The target is a sulfurtransferase TusA family protein from Pseudomonadota.

Target sequence: MHILDLSGMMCPIPVLKTKKFLAPLISGEKVTIITTDPDSLQDLKDFCHKTGNYLESQTRSSDKIITIIVRR

Starting nanobody, numbered sequentially along the chain: QVQLQESGGGLVQAGGSLRLSCAASGSSIIFDVMGWYRQAPGKQRELVAHSFIEGFTKYADSVKGRFTISRDNAKNTVYLQMNSLKPEDTAVYYCNAIWLPGLDEIDDYWGQGTQVTVSS

The two are predicted to dock like this:
């Protein structure tokens, strides 16, 4: 289980750091990504769609967005 | 040294069009993101559009359907086509480019800005 805390970072940084973090992972590894920028919900969804990484879930809680991605 | 140079700003009547260009020099890096921000007098700088190297784009709600961002990686240049311009689009427009060499490092570059003025 990998956790990437990107709280306080604003568009486009969450997507860029997520991309860099996922690159060395092997297929099937999961990453939990924590963000606070509201734009990151859609940005991470678009990223997964474009790159083929599996978007397992997104949950909004208070000012945080929790996104779980499975490395393709 | 990476330098960003905007061009294409100016004065235009409402309903008109402008095309902004921003060329990056001093590096052959293809940036992870290139984009445009704008700042009107008395307001905070706001995102207009981003173009990600993966091929997707993001727009501010206020410009969707009117503005189109595109890139030419061979020329290390990003463009903003602005159609159906409104007086509310009046601002200084800034080019931005971002490169992440590694997870812990962000290289963030800005142009000097170009004025866009839309008259009624």
């Amino acid at each position: 289980m990998h956790i990437l805390d990107l709280s306080g970072m604003m568009c486009p940084i969450p997507v860029l750091k997520t991309k860099k973090f996922l690159a060395p992972l092997i297929s099937g590894e999961k990453v939990t990504i924590i963000t606070t920028d509201p734009d990151s919900l859609q940005d991470l969804k678009d990223f997964c769609h474009k790159t083929g990484n599996y978007l397992e879930s997104q949950t909004r809680s208070s000012d945080k967005i929790i996104t779980i991605i499975v490395r393709r | 040294q990476v330098q960003l140079q905007e061009s294409g700003g100016g004065l235009v009547q409402a309903g008109g069009s402008l095309r902004l260009s921003c060329a990056a020099s001093g590096s052959s890096i293809i940036f992870d993101v290139m984009g445009w921000y704008r700042q009107a007098p008395g307001k905070q700088r706001e995102l207009v559009a981003h173009s990600f190297i993966e091929g997707f784009t993001k727009y501010a709600d206020s410009v969707k359907g009117r503005f189109t961002i595109s890139r030419d990686n061979a020329k290390n240049t990003v463009y903003l086509q602005m159609n159906s311009l409104k007086p509310e689009d009046t601002a200084v427009y800034y080019c931005n480019a971002i490169w992440l060499p590694g997870l812990d490092e962000i290289d963030d570059y800005w142009g000097q800005g170009t004025q866009v003025t839309v008259s009624s």

All structures here are computer models, and the effects on binding are predicted from them rather than measured.

The first mutant combines Asp32 to Gln in the binder's CDR1 with Leu103 to Val in CDR3, and its predicted affinity is lower than that of the starting design. Asp32 lies against target Leu16 and forms a salt bridge with Lys19, whereas uncharged Gln only grazes them. Val103 keeps the backbone hydrogen bond to target Lys17 but loses leucine's side-chain contacts with Lys17, Lys20 and Phe21. Either substitution could be responsible, and the starting design remains the incumbent.

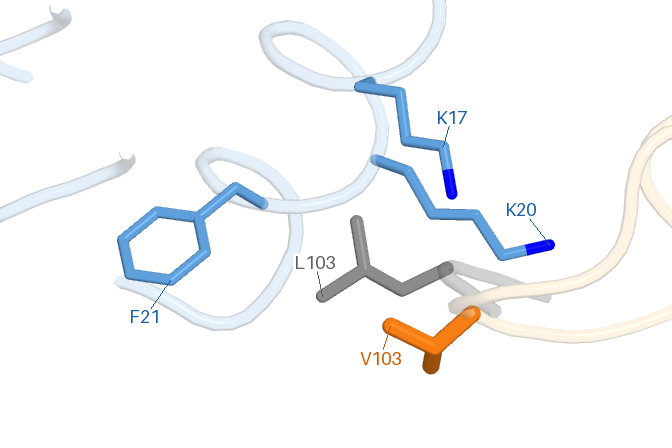
Leu103 to Val beside target Lys17, Lys20 and Phe21, with the old side chain in gray, the new one in orange and target residues in blue. In every panel, a dashed line is a polar contact in that particular model; only those that persist from model to model count as bonds in the text.

Leu103 to Gln, on its own, is predicted to be neutral. Gln also gives up the side-chain contacts with target Lys17, Lys20 and Phe21 while keeping the backbone bond to Lys17. Leucine's packing here therefore seems to be worth little, or else a polar amide compensates in some way the contacts don't reveal. The incumbent stays.

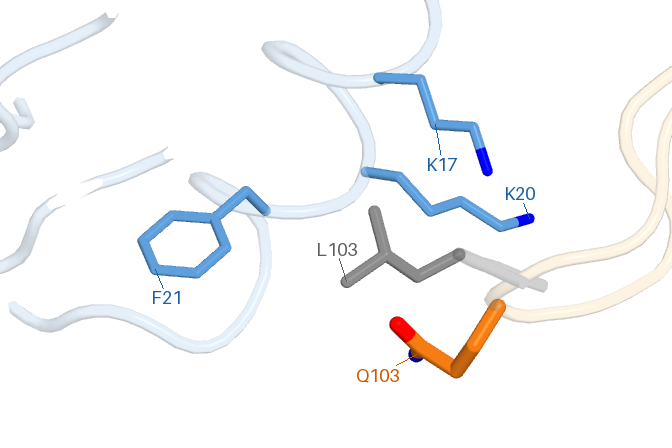
Leu103 to Gln, with target Lys17, Lys20 and Phe21.

Pairing Asp32 to Ser with Leu103 to Gln is predicted to destabilize the complex. Gln103 behaves as before, and since it is neutral alone, the comparison points to position 32. Ser makes no consistent contact with the target, losing both the Leu16 contact and the Lys19 salt bridge. A carboxylate next to that lysine appears to be worth keeping.

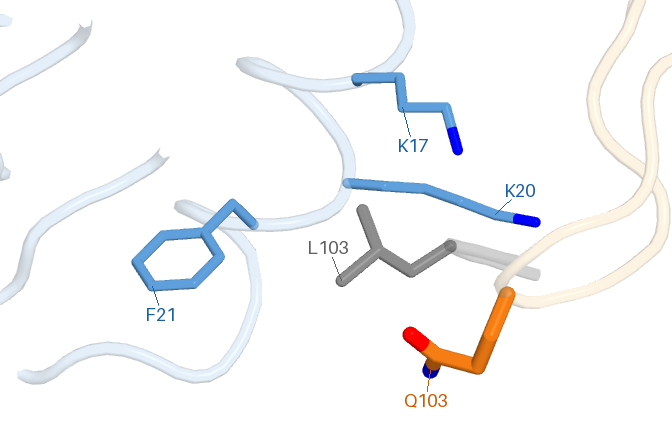
Leu103 to Gln in the double mutant, alongside target Lys17, Lys20 and Phe21.

In CDR2, Lys58 to Tyr is predicted to be deleterious. The binder's lysine rests against target Cys11 and forms salt bridges with Asp39 and Asp43. Tyr has no positive charge to offer this acidic patch, and it only brushes Val15, Asp43, Asp46, Phe47 and Lys50. New interactions appear elsewhere, including a salt bridge from binder Asp32 to target Lys20 and a backbone hydrogen bond from binder Thr57 to target Lys50, but they apparently cannot make up for the loss.

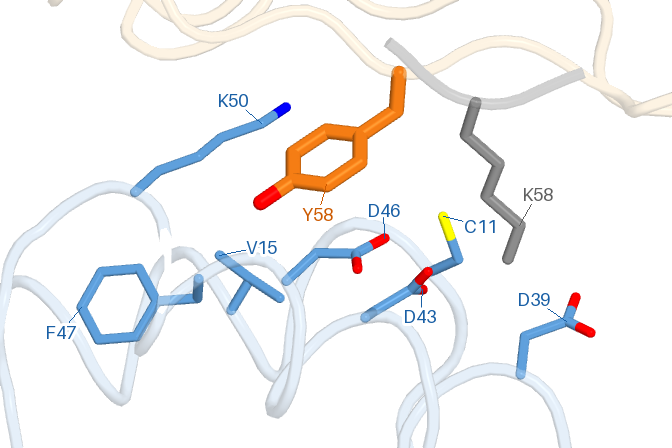
Lys58 to Tyr among target Cys11, Val15, Asp39, Asp43, Asp46, Phe47 and Lys50.

With Pro101 to Arg in CDR3, predicted affinity is essentially unchanged. Both side chains sit at the fringe of the interface, just skimming target Lys20. Binder Asp104 gains a salt bridge to target Lys17 and binder Leu100 leans onto Lys20, while binder Phe56 loses contact with target Asp46. These shifts bring no net benefit, so Pro stays.

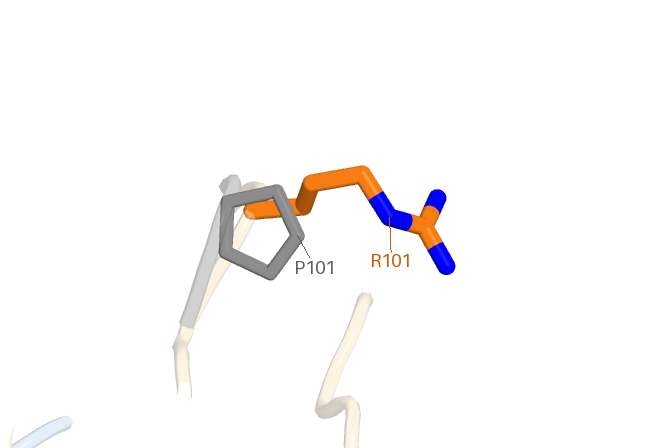
Pro101 to Arg, with no target residue close enough to be drawn.

Leu103 to Tyr is predicted to be beneficial. Tyr retains the backbone bond to target Lys17 and the contacts with Lys17, Lys20 and Phe21, and it also reaches Leu4 on a target strand. A broad aromatic ring is well suited to lying along the hydrocarbon stems of lysines, and the extra reach to a hydrophobic residue probably adds what Leu and Gln lack. This mutant becomes the incumbent.

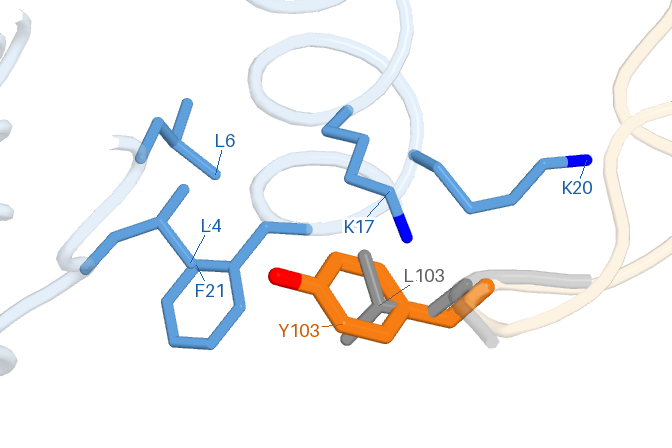
Leu103 to Tyr, surrounded by target Leu4, Leu6, Lys17, Lys20 and Phe21.

Val33 to Trp, in CDR1, gives a lower predicted affinity than the new incumbent. Trp touches the same target residues as Val, Pro12 and Leu16, so its bulk finds no new partner. Meanwhile binder His50 loses target Pro12, and binder Lys58 loses its close packing with Cys11 and Asp39. The large indole likely props the neighboring CDR2 away from the target.

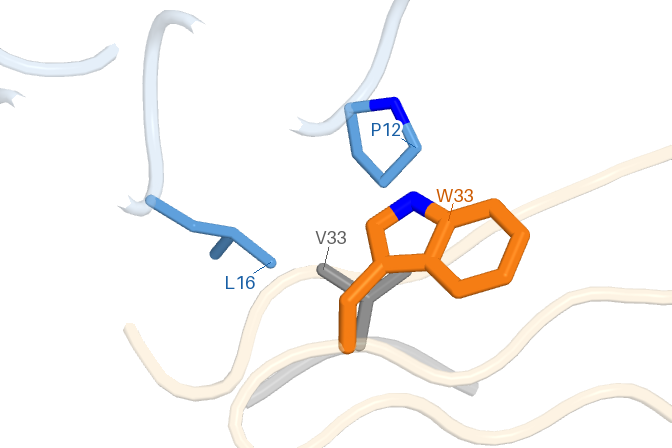
Val33 to Trp, facing target Pro12 and Leu16.

Phe52 to Met, in CDR2, is predicted to destabilize the complex. In the incumbent the ring covers target Pro12 and Val15, while Met contacts Val15 and Leu16 and leaves the proline. Nearby, binder Asp32 swaps its salt bridge from target Lys19 to Lys20, and binder Val33 loses Leu16. Aromatic rings stack well against proline, so a flexible thioether may be a poor stand-in despite being hydrophobic.

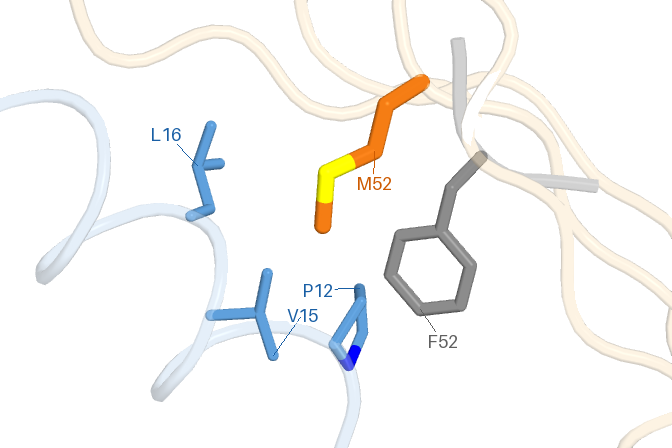
Phe52 to Met, with target Pro12, Val15 and Leu16.

For Tyr103 to Asp, the predicted effect is deleterious. An acid might seem a natural partner for target Lys17 and Lys20, but no salt bridge forms. Asp keeps only the backbone bond to Lys17, surrendering the ring's contacts with both lysines, Leu4 and Phe21. This spot seems to reward surface coverage more than complementary charge.

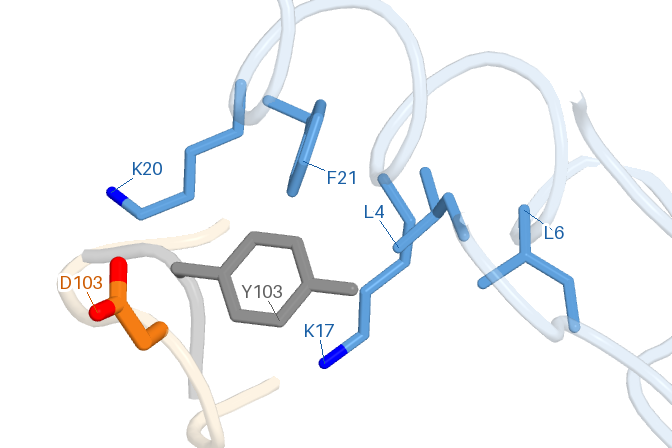
Tyr103 to Asp near target Leu4, Leu6, Lys17, Lys20 and Phe21.

Gly55 to Ser, in CDR2, lowers the predicted affinity. Neither residue does more than graze target Lys50, but the adjacent binder Glu54 loses its contacts with target Phe47 and Thr51. Glycine allows backbone angles that other residues find costly, so Ser may reshape the turn and pull its neighbor out of place.

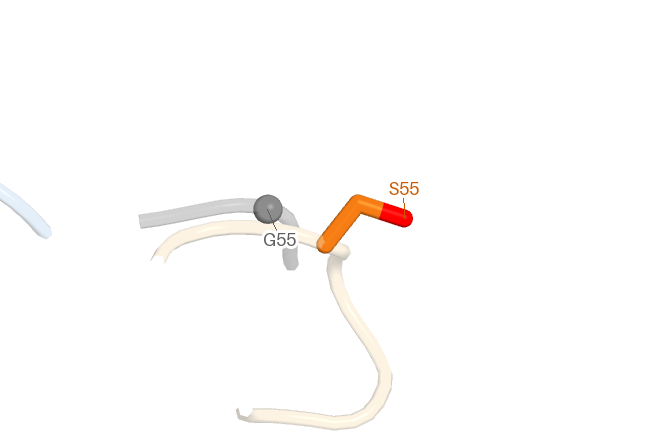
Gly55 to Ser, where no target residue lies near enough to be shown.

Tyr103 to Glu is predicted to destabilize the complex. Although longer than Asp, Glu finds no salt bridge either and makes only glancing contact with target Lys17 and Lys20. The ring's packing and the backbone bond to Lys17 both disappear. Binder Ile106 moves against that lysine as binder Leu100 leaves it, but the result again suggests that negative charge cannot replace the ring.

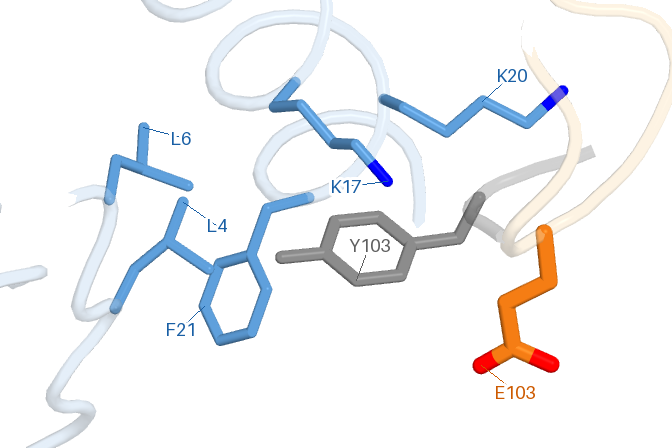
Tyr103 to Glu, shown with target Leu4, Leu6, Lys17, Lys20 and Phe21.

Phe52 to Tyr raises the predicted affinity. Unlike Met, Tyr preserves the aromatic contact with target Pro12 and Val15, and in this model it touches Leu16 as well. The added hydroxyl has no identified hydrogen-bond partner, so a slightly better seating of the ring on this hydrophobic patch is only a tentative explanation. The incumbent now carries Tyr52 and Tyr103.

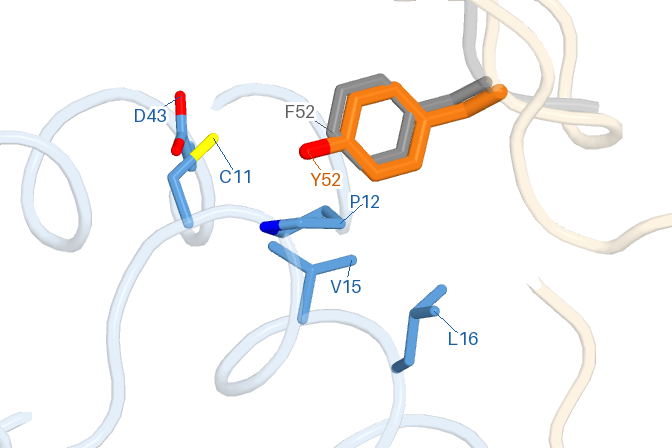
Phe52 to Tyr amid target Cys11, Pro12, Val15, Leu16 and Asp43.

Glu54 to Met, also in CDR2, is predicted to be neutral. Glu lies against target Lys19 and Thr51 and forms a salt bridge with the lysine. Met forfeits that bridge but keeps both contacts and extends to Phe47 and Lys50, while binder Ile53 and Phe56 pick up target Lys19 and Val15, respectively. Added packing appears to balance the lost charge pair, and Glu is retained.

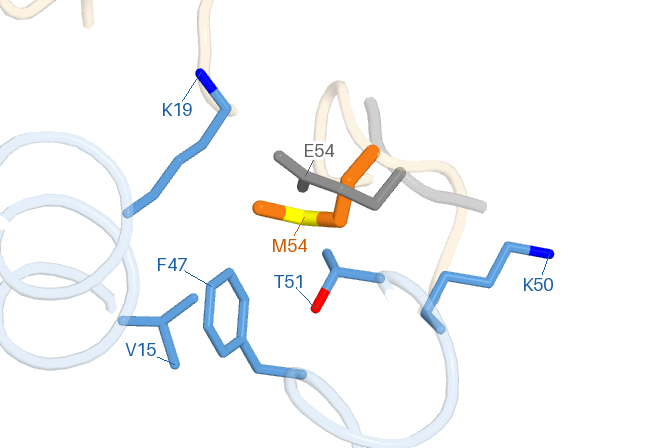
Glu54 to Met, with target Val15, Lys19, Phe47, Lys50 and Thr51.

Val33 to Ile is predicted to be strongly deleterious. Ile is only one carbon larger and still touches target Pro12 and Leu16, yet binder Tyr52 loses Leu16 and binder Tyr103 loses Leu4. Together with the Trp mutant, this suggests a snug site where extra volume displaces other parts of the binder. The contacts do not explain why such a small addition costs so much.

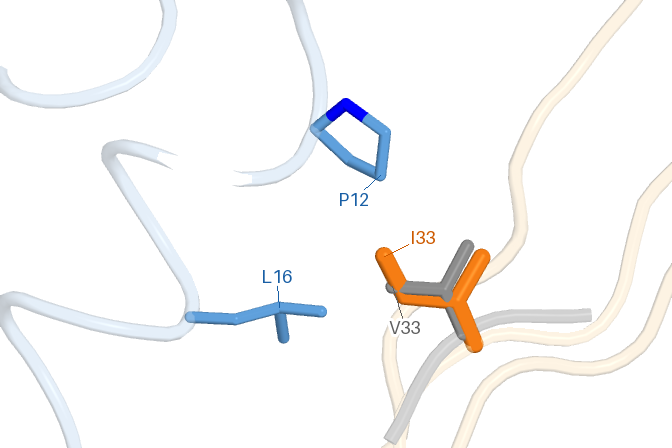
Val33 to Ile against target Pro12 and Leu16.

Combining Trp99 to Asn with Gly102 to Arg, both in CDR3, is predicted to stabilize the complex. Neither Trp nor Asn at 99 engages the target consistently, and Arg102, like Gly, only skims target Lys20. Direct contacts therefore offer no explanation. An effect on the shape of the loop is possible, but neither substitution is tested alone, so the credit belongs to the pair. Both join Tyr52 and Tyr103 in the incumbent.

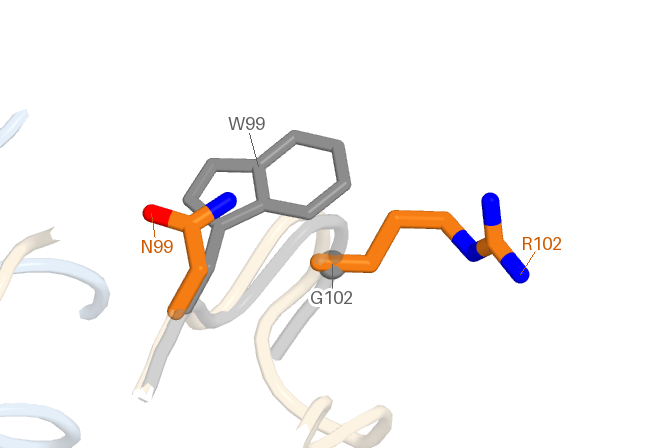
Gly102 to Arg and Trp99 to Asn, with no target residue within drawing range.

Predicted affinity falls with Asp104 to Gly. The binder's Asp hardly contacts target Lys17, and Gly actually gains a backbone hydrogen bond to Lys20. However, binder Leu100 loses its own backbone bond to Lys20, and binder Tyr103 loses both its bond to Lys17 and its contact with Leu4. Asp104 probably helps hold CDR3 in a productive shape that flexible glycine lets slip.

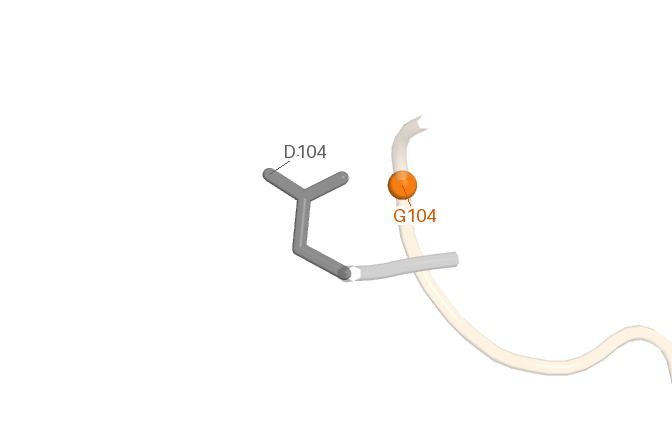
Asp104 to Gly, with the old binder overlaid on the new pose and no target residue close enough to draw.

The Tyr103 to Val mutant has lower predicted affinity than the incumbent. By now the tyrosine contacts target Leu4, Lys17 and Lys20. Val holds on to both lysines and the backbone bond to Lys17, but falls short of Leu4. That supports the idea that tyrosine's advantage comes from its size and reach, which a small hydrophobic residue cannot match.

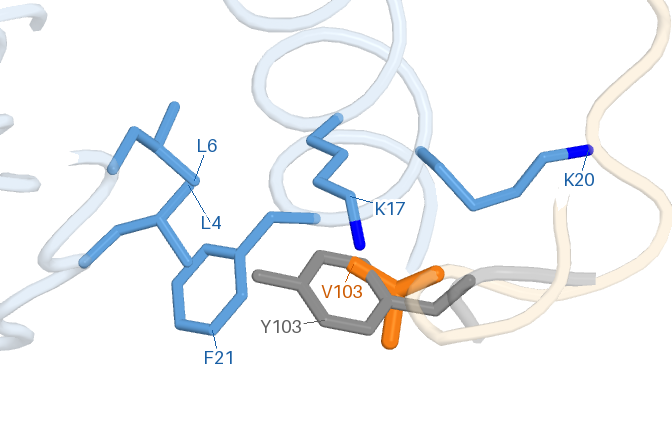
Tyr103 to Val beside target Leu4, Leu6, Lys17, Lys20 and Phe21.

Leu100 to Trp together with Tyr103 to Asp is predicted to destabilize the complex severely. Binder Leu100 lies across target Leu16 and Lys17 and makes a backbone hydrogen bond to Lys20. Trp contacts Leu16 and Lys20 but loses Lys17 and the hydrogen bond, while Asp103 is left grazing Lys20 with no bond to Lys17. Asp103 alone is unfavorable in an earlier background, and Trp100 may compound the problem, though its separate effect is unknown.

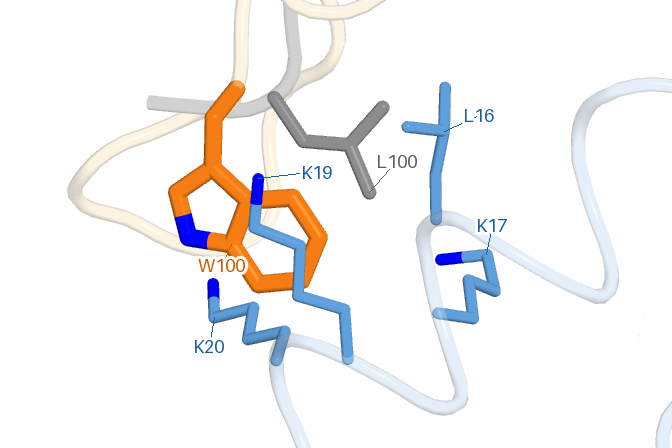
Leu100 to Trp, with target Leu16, Lys17, Lys19 and Lys20.

The best design overall carries Phe52 to Tyr, Trp99 to Asn, Gly102 to Arg and Leu103 to Tyr. Its predicted affinity is much higher than that of the starting nanobody, and its interface is modelled with confidence.

Final sequence: QVQLQESGGGLVQAGGSLRLSCAASGSSIIFDVMGWYRQAPGKQRELVAHSYIEGFTKYADSVKGRFTISRDNAKNTVYLQMNSLKPEDTAVYYCNAINLPRYDEIDDYWGQGTQVTVSS

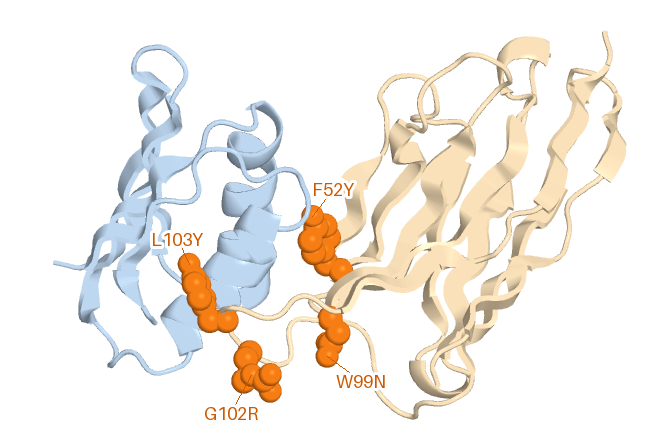
The whole final complex, with the target in pale blue, the binder in pale orange and side chains that differ from the start as orange spheres.

For this target, the predictions favor close-fitting cover of the hydrophobic patch formed by Pro12, Val15 and Leu16. The binder does best with an aromatic ring at 52, preferably Tyr, and with compact Val at 33, where both larger residues tried are unfavorable. His50, Ile98 and Leu100 complete this part of the interface, and Phe56 lies against target Asp46, Phe47 and Lys50, though none of these binder positions is varied alone.

Around that patch, the predictions favor charge where it forms a salt bridge: binder Lys58 with target Asp39 and Asp43, and binder Asp32 with target Lys19. Binder position 54 accepts either Glu for charge pairing or Met for packing. At 103, the preference is for a large aromatic, Tyr, that spans target Lys17 and Lys20 and reaches Leu4, with the CDR3 backbone hydrogen-bonded to both lysines.

Away from direct contact, the models favor keeping binder Gly55 and Asp104, along with the Asn99 and Arg102 pair. They argue against extra bulk at 33, losing the ring at 52, removing the charge at 32 or 58, and replacing Tyr103 with a small or acidic residue, however inviting the nearby lysines look.